# Designing an antibody against the phage PhiH1 repressor

The target is the repressor protein of phage PhiH1, or possibly one domain of it.

Target sequence: MKPADTYILEFMAQTQAKLKPASIALNVPYSPNWVGQRCRELAKRGLLEHDSENGAYTITENGISVAEREIDAGELEDDGDEE

The binder is an antibody Fv, with residues numbered sequentially along each chain.

Starting design: VH: EVQLQESGPSLVKPSQTLSLTCSVTGDSIRKGGASWIRKFPGNKLEYMGYIMLSGAAIYHPSLKSRISITRDTSKNQHYLQLSSVTTEDTATYYCANFFLKYWGEGTLVTVSA VL: DIVLTQSPATLSVTPGDSVSLSCRASQSVSNRLHWYQQKSHESPRLLIKYKSPSLSGIPSRFSGSGSGTDFTLSINSVETEDFGMYFCQQSKPVIWTFGGGTKLEIK

Predicted starting complex, target first:
């Protein structure tokens, strides 16, 4: 988990909408390019679902559960390798 | 473990702005957003809104014209402002984390002439 | 707004009884329905996140079921500490809402 992932998952869990990385990036303190990279990684982990035809993502039930654990349990990595 | 505590005036006059502070403390630093909820006389709960890690806030549509939720991350505090209050805004106000697992003790605010 | 209707408004039972509390949504919330307990002079306590998994520290006698619009909180063998208010809450966009509550009281 990278720090941006917490921001992305929190926002996607709140909205529960289908959004492109550029739209997500308007709502988190990271570049659209970095958000796009993190969204692809989160989709590989099954935390987001990728709509490849529209280039958009939605949060999965697993993604919501992980967001709850990371935000609630304080189990985030803090090595802080941010871009 | 996370601890939340509301503070602010217990009595507000109609037409004034209700201002509350949520102070967050605990064993570990919170990295999530915060929610504000109120409980009316008669045990009705209303989710008022939420502020995200980014500082963006989402509000209940019925409150959107009167509500402001802000934060000061250096103090670990979240703030609620509700303008133009009426007696119908009399309630116990709670702050909580985003997923509503950790709640403050609540503070009763009475709106009366 | 999604309206959550809880029934009954009050349920009077004897310790040891098994009970079911109903929450109905005005439109589908899929499985995004949660349950809270609130005792006198306390803040709400999250019991069930989504329809099923019990949270750490919540007694196994509490369980949630249902999906879509009809949800149930079950309490198997009610204990004296279980009396109080129970609220359902939905977490679909645009904004989250609570049900009106069910009061569980001793008969």
């Amino acid at each position: 988990m990278k720090p941006a992932d917490t921001y992305i998952l929190e926002f996607m869990a709140q909205t529960q909408a289908k959004l492109k990385p550029a739209s997500i990036a308007l709502n988190v303190p990271y570049s659209p390019n970095w958000v796009g990279q993190r969204c692809r990684e989160l989709a590989k982990r099954g935390l987001l679902e990728h709509d490849s035809e529209n280039g958009a993502y939605t949060i999965t039930e697993n993604g919501i559960s992980v967001a709850e654990r990371e935000i609630d349990a304080g189990e985030l990595e803090d090595d802080g390798d941010e871009e | 473990e996370v601890q939340l505590q509301e503070s602010g005036p217990s009595l507000v006059k109609p037409s004034q702005t209700l201002s509350l502070t949520c102070s967050v403390t605990g064993d570990s630093i919170r990295k999530g957003g915060a929610s504000w909820i109120r409980k009316f006389p008669g045990n009705k709960l209303e989710y008022m809104g939420y502020i995200m890690l980014s500082g963006a806030a989402i509000y209940h549509p019925s409150l959107k014209s009167r509500i402001s939720i802000t934060r000061d991350t250096s103090k670990n505090q979240h703030y609620l402002q509700l303008s133009s209050v009426t007696t119908e805004d009399t309630a116990t106000y709670y702050c909580a984390n985003f997923f509503l697992k950790y709640w403050g003790e609540g503070t009763l605010v009475t709106v009366s002439a | 707004d999604i309206v959550l209707t809880q029934s009954p408004a009050t349920l009077s039972v004897t310790p040891g009884d098994s009970v079911s509390l109903s929450c109905r949504a005005s439109q589908s919330v899929s499985n995004r329905l949660h349950w809270y307990q609130q005792k006198s002079h306390e803040s709400p306590r999250l019991l069930i996140k989504y329809k099923s998994p019990s949270l750490s520290g919540i007694p196994s006698r509490f369980s949630g079921s249902g999906s879509g619009t009809d949800f149930t909180l079950s309490i198997n063998s009610v204990e004296t500490e279980d009396f109080g208010m129970y609220f359902c809450q939905q977490s679909k966009p645009v904004i989250w809402t609570f049900g009106g509550g069910t009061k569980l009281e001793i008969k």

The site is mostly helical. At the start, heavy-chain loops cover the target stretch from T6 to Q14 and reach A67 and E68, while the light chain meets target T15, Q16 and E68. All structures and outcomes here are computational predictions, and none comes from an assay.

## Heavy-chain R30S and K101R, light-chain K92A and V94Q

Heavy-chain R30 grazes target I71 and D72, and light-chain V94 grazes target Q14. Neither lysine makes a steady contact. With all four mutations, the complex is predicted to bind more tightly than the starting design, making this candidate the running best.

The pose shifts, and heavy-chain N97 and F99 gain hydrogen bonds to target D72. Heavy-chain R101 brushes D72 and light-chain A92 brushes target Q16, while the other two new residues make no lasting contact. Engaging D72 plausibly helps, but no single mutation can take the credit.

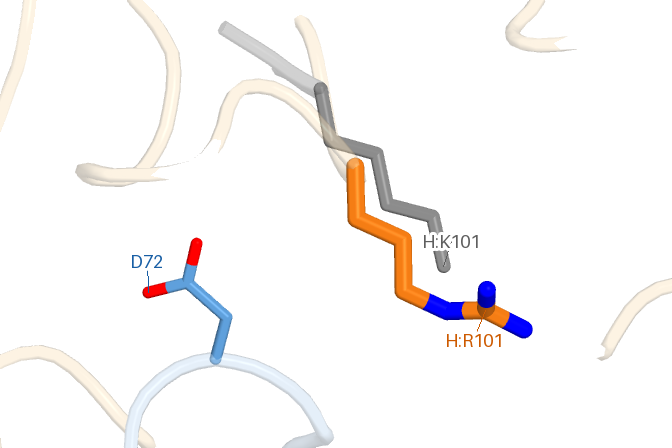
Heavy-chain K101R near target D72, with the old side chain gray, the new one orange and target residues blue. Each close-up shows one of several predicted models, with close polar atoms joined by dashes; the discussion ignores those that don't recur across predictions.

## Heavy-chain M52K

M52, in CDR-H2, packs against target E10, F11 and Q14. Computed against the running best, M52K is strongly negative for binding. No reliable pose emerges. Despite the nearby glutamate, lysine probably puts a charge where F11 needs a nonpolar partner.

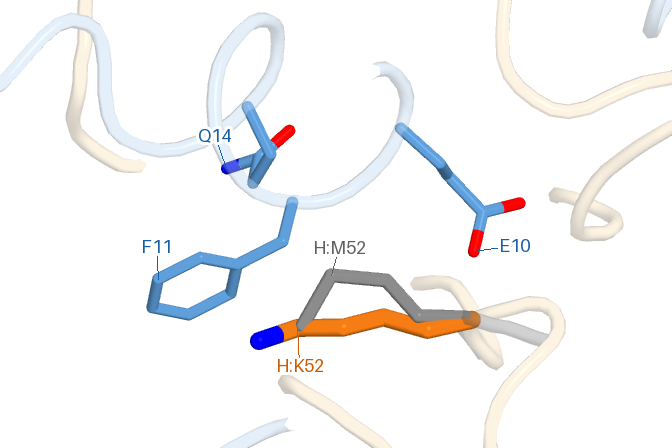
Heavy-chain M52K laid onto the earlier design's pose, with target E10, F11 and Q14.

## Heavy-chain Y102F

Y102, in CDR-H3, rests on target A73. For predicted binding, Y102F is on par with the running best and is not kept. Phenylalanine only skims target D72 and A73, and the missing hydroxyl seems to matter little.

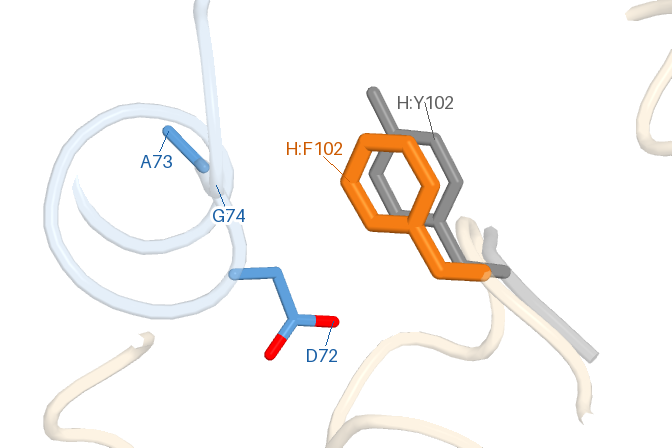
Heavy-chain Y102F beside target D72, A73 and G74.

## Heavy-chain M52F

The methionine here lies against target E10, F11 and Q14. The M52F complex is predicted to bind more tightly and becomes the running best.

Phenylalanine keeps the same partners. Heavy-chain Y50 moves its hydrogen bond from target Q14 to E10, heavy-chain S28 bonds to the backbone of target G74, and heavy-chain N97 stops packing on D72. A rigid, nonpolar ring likely suits F11 better than flexible methionine or charged lysine.

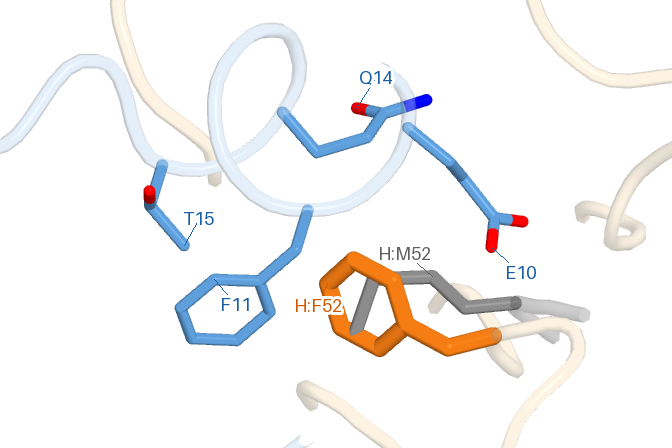
Heavy-chain M52F with target E10, F11, Q14 and T15.

## Heavy-chain F98S

F98, in CDR-H3, packs on target E10, Q14, A67 and I71, and its backbone hydrogen-bonds to Q14. The computed outcome of F98S is positive for binding, so this candidate becomes the running best.

Serine gives up that packing, but its backbone bonds to both Q14 and target D72. Heavy-chain F99 trades target I64 for A67 and I71, and heavy-chain N97 packs on D72 again, though the S28 bond is lost. Removing the ring may let the loop settle closer.

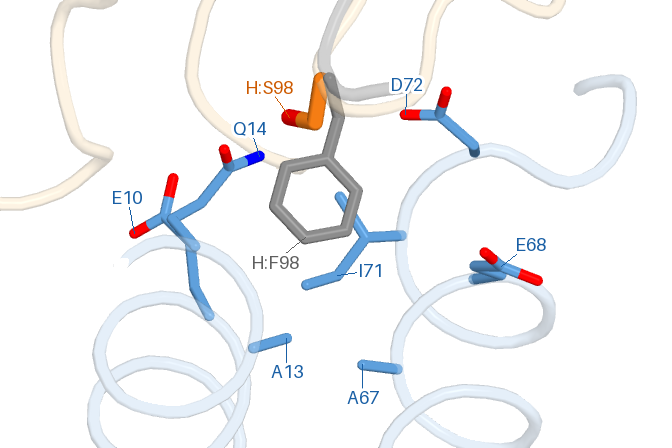
Heavy-chain F98S among target E10, A13, Q14, A67, E68, I71 and D72.

## Heavy-chain Y50H

Y50, in CDR-H2, hydrogen-bonds to target E10 and packs on E10 and Q14. Y50H is expected to make the binder far inferior to the running best. Histidine retains only Q14, and light-chain Q94 loses the hydrogen bonds it makes to Q14 in the running best. The shorter side chain probably cannot reach E10.

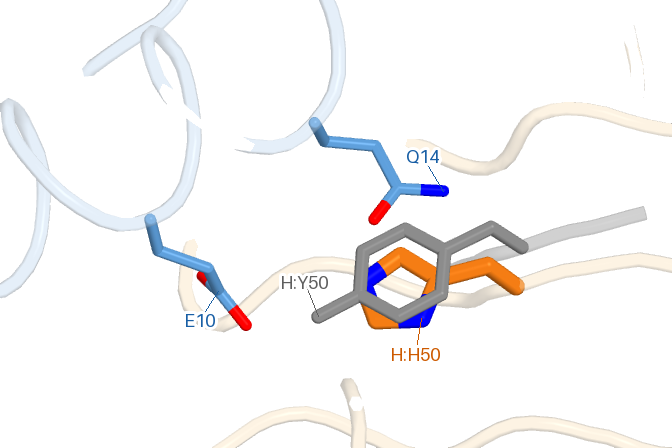
Heavy-chain Y50H with target E10 and Q14.

## Light-chain K49Y

Framework residue K49 packs on target E68 and forms a salt bridge with it. The K49Y complex is predicted to bind much less tightly than the running best. Tyrosine keeps the packing but loses the salt bridge, suggesting that the charge is what counts.

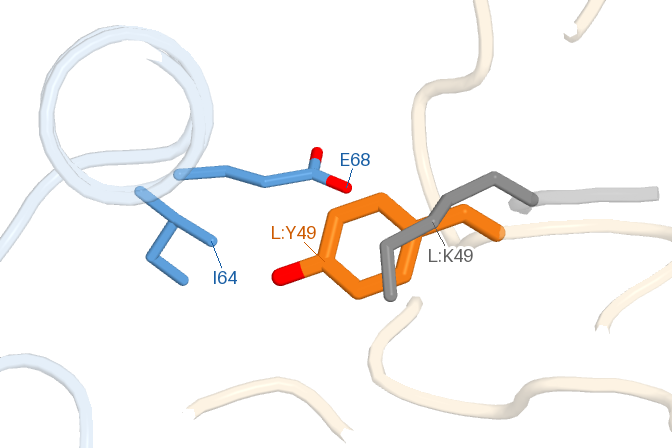
Light-chain K49Y near target I64 and E68.

## Light-chain S91P

S91, in CDR-L3, makes a backbone hydrogen bond to target Q16. Computed against the running best, S91P is strongly negative for binding. That bond survives, but light-chain P93 leaves Q16, and backbone bonds from light-chain Q94 to target Q14 and heavy-chain S98 to target D72 disappear. Proline's constrained backbone may distort the loop.

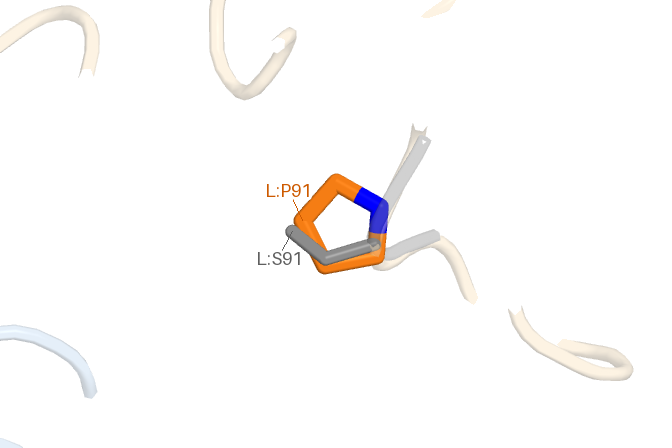
Light-chain S91P, with no target residue close enough to draw.

## Heavy-chain F99Y

F99, in CDR-H3, nestles among target A13, A67, E68, I71 and D72, with a backbone bond to D72. In modelled binding, F99Y is far inferior to the running best. The candidate finds no dependable pose. This largely nonpolar pocket probably lacks room, or a bonding partner, for a hydroxyl.

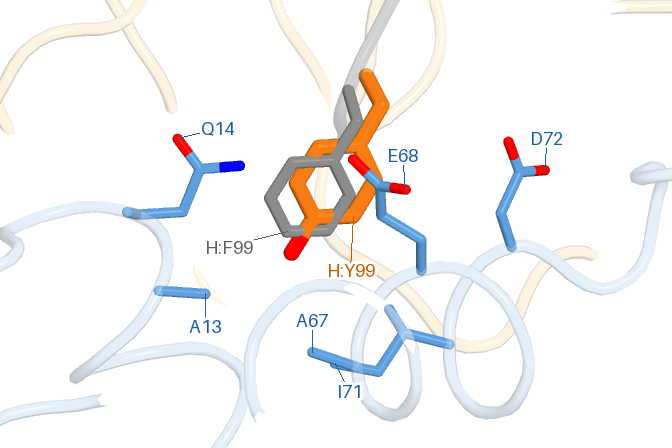
Heavy-chain F99Y among target A13, Q14, A67, E68, I71 and D72.

## Heavy-chain K31R and S98A, light-chain R32K and P93S

Heavy-chain K31 packs on target E75, and the S98 backbone bonds to target Q14 and D72. Light-chain R32 forms a salt bridge with target E61 and packs on I64, while P93 rests on target Q16. This complex is predicted to bind much less tightly than the running best.

Heavy-chain R31 moves to target I71, and A98 keeps both backbone bonds. Light-chain K32 turns from E61 to Q16, S93 has no steady partner, and Q94 slips from Q14 to T15. The lost salt bridge may contribute, but the four effects cannot be separated.

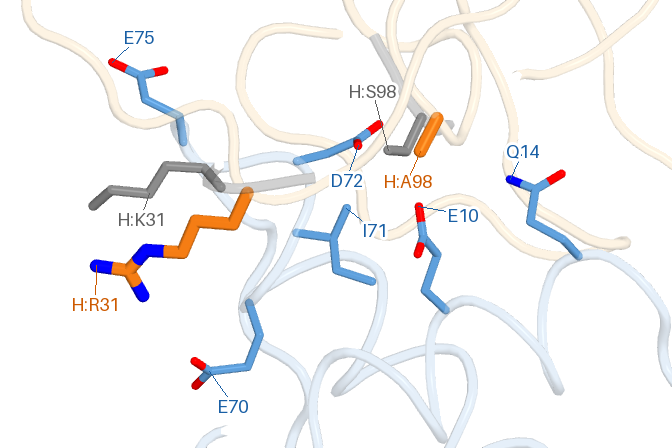
Heavy-chain K31R and S98A with target E10, Q14, E70, I71, D72 and E75.

## Heavy-chain S98N

The S98 backbone links target Q14 and D72. The computed outcome of S98N is strongly negative for binding relative to the running best. Asparagine merely grazes Q14, and both links vanish. Its shape may fit this spot poorly, although size alone cannot explain the result, since phenylalanine was accommodated earlier.

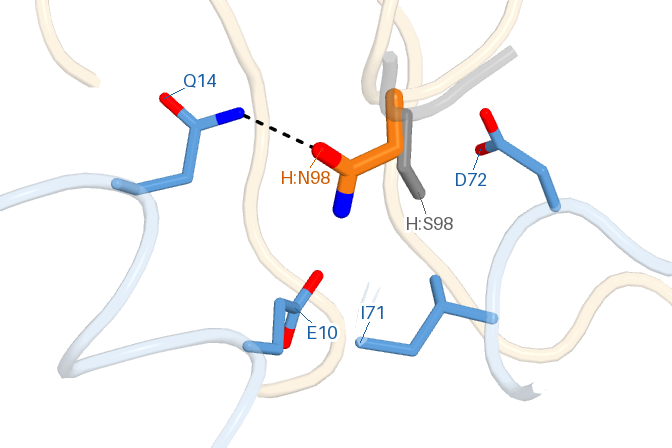
Heavy-chain S98N with target E10, Q14, I71 and D72.

## Light-chain S30I

S30, in CDR-L1, lightly touches target E61. For predicted binding, S30I is inferior to the running best. Isoleucine makes no steady contact, and light-chain Q94 loses target Q14. The local contacts do not explain this loss.

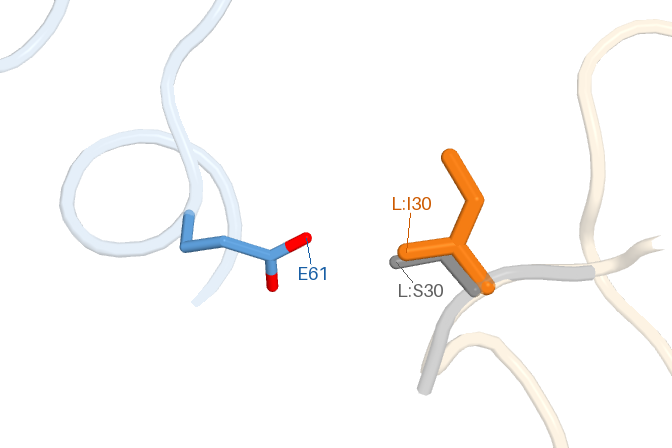
Light-chain S30I near target E61.

## Light-chain A92I

A92, in CDR-L3, just brushes target Q16. The A92I complex is predicted to bind much less tightly than the running best. Isoleucine finds no partner, and light-chain Q94 comes away from target Q14. A branched side chain may reshape the loop.

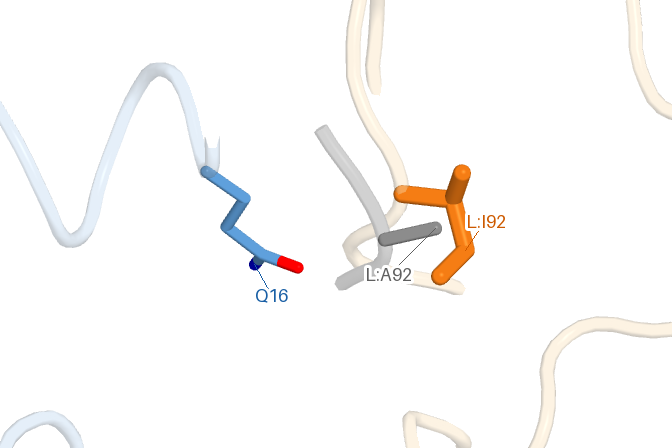
Light-chain A92I near target Q16.

## Light-chain K49L

K49 pairs its positive charge with target E68. Computed against the running best, K49L is strongly negative for binding. Leucine still packs on E68, but the salt bridge goes, as do hydrogen bonds to target D72 and Q14 elsewhere. As with tyrosine, packing apparently cannot replace the charge.

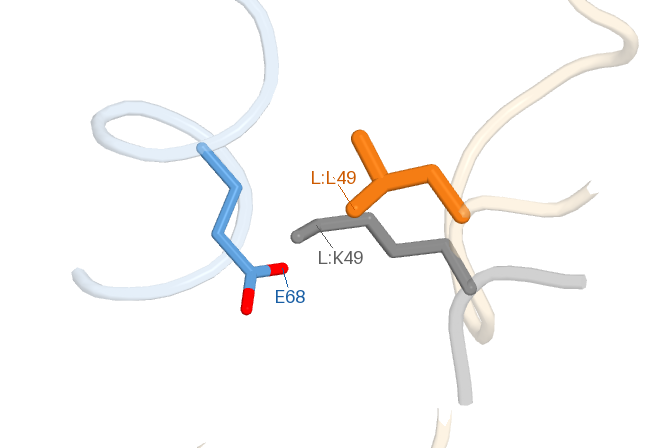
Light-chain K49L with target E68.

## Heavy-chain S98R

S98 holds target Q14 and D72 through its backbone. S98R is expected to make the binder far inferior to the running best. No credible pose is found. Even with acidic neighbors, a long, charged side chain is probably hard to bury here.

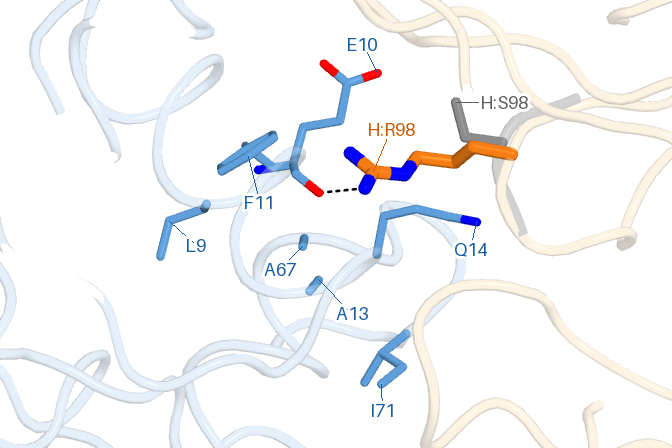
Heavy-chain S98R among target L9, E10, F11, A13, Q14, A67 and I71.

## Heavy-chain D27N, G32M, Y50H and R101V

D27 lies near the like charge of target E75, and G32 grazes target E10 and I71. Y50 bonds to E10 and packs on Q14, while R101 packs on target D72. This complex is predicted to bind much less tightly than the running best. Its pose is too uncertain to give contacts. Y50H is damaging alone and may be enough, so the other mutations cannot be judged.

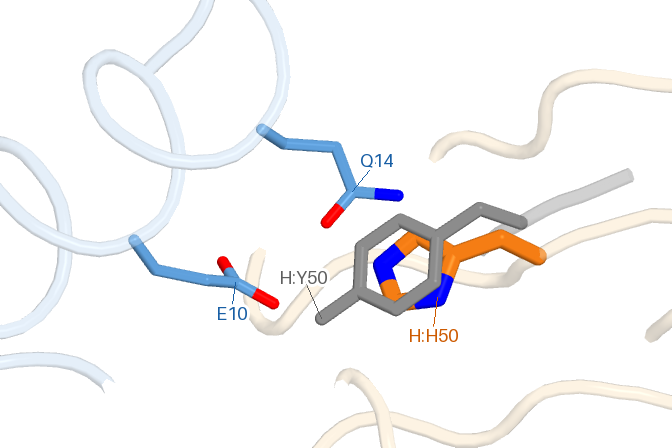
Heavy-chain Y50H with target E10 and Q14.

## Heavy-chain G26S

G26, in CDR-H1, has no steady contact with the target. The computed outcome of G26S is flat for binding, and the running best stays. Serine also makes none, consistent with a position outside the interface.

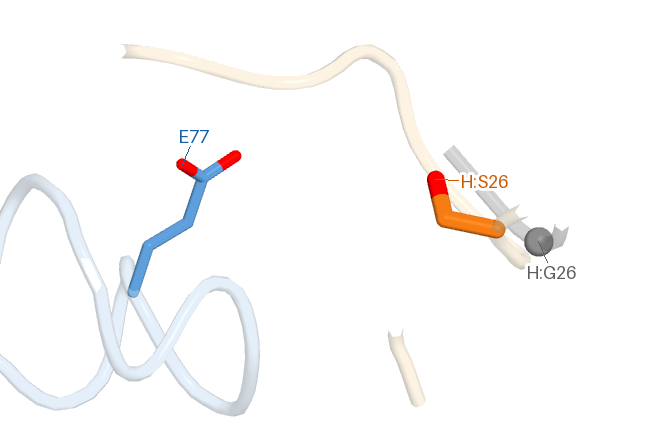
Heavy-chain G26S with target E77.

## Heavy-chain L53G

L53, in CDR-H2, packs on target Y7, and its backbone bonds to target E10. In modelled binding, L53G is far inferior to the running best. Glycine keeps the bond but loses the packing, and light-chain Q94 leaves target Q14. A new backbone bond from heavy-chain S30 to Y7 apparently cannot replace leucine's nonpolar surface.

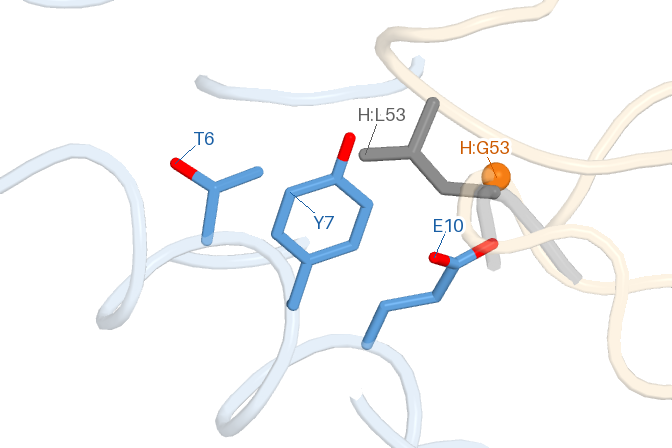
Heavy-chain L53G with target T6, Y7 and E10.

## The overall best design

The best design carries heavy-chain R30S, M52F, F98S and K101R with light-chain K92A and V94Q. It is predicted to bind far better than the start, with a confidently modelled interface.

Final design: VH: EVQLQESGPSLVKPSQTLSLTCSVTGDSISKGGASWIRKFPGNKLEYMGYIFLSGAAIYHPSLKSRISITRDTSKNQHYLQLSSVTTEDTATYYCANSFLRYWGEGTLVTVSA VL: DIVLTQSPATLSVTPGDSVSLSCRASQSVSNRLHWYQQKSHESPRLLIKYKSPSLSGIPSRFSGSGSGTDFTLSINSVETEDFGMYFCQQSAPQIWTFGGGTKLEIK

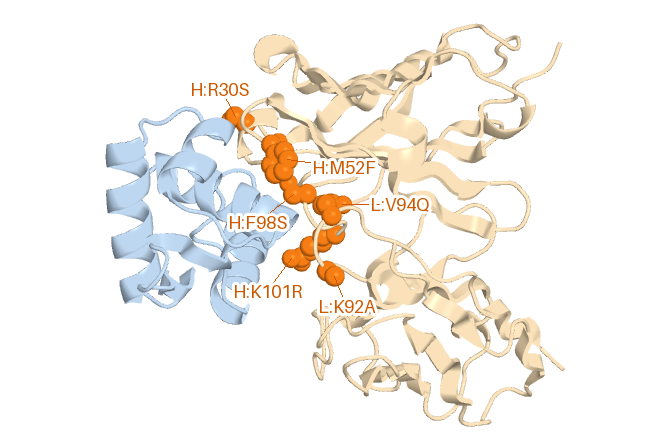
The whole final complex, with the target pale blue, the binder pale orange and side chains that differ from the start as orange spheres.

## What this target wants from a binder

The predictions favor nonpolar packing at three heavy-chain positions: phenylalanine at 52 against target F11, leucine at 53 against Y7, and phenylalanine at 99 among A13, A67 and I71. They favor tyrosine at heavy-chain 50 to reach target E10, and serine at 98, where the backbone links target Q14 and D72.

On the light chain, they favor lysine at 49 for target E68 and an undisturbed CDR-L3 that holds Q94 against target Q14. Arginine at 32 pairs with target E61, though it is never tested alone.

The models argue against positive charge at heavy-chain 52 or 98, asparagine at 98, a hydroxyl on the ring at 99, and shortened side chains at 50 or 53. They also disfavor uncharged replacements at light-chain 49, proline at 91, and isoleucine at 30 or 92. Although the site is acidic, positive charge appears useful only where it can meet a carboxylate without disrupting the packing.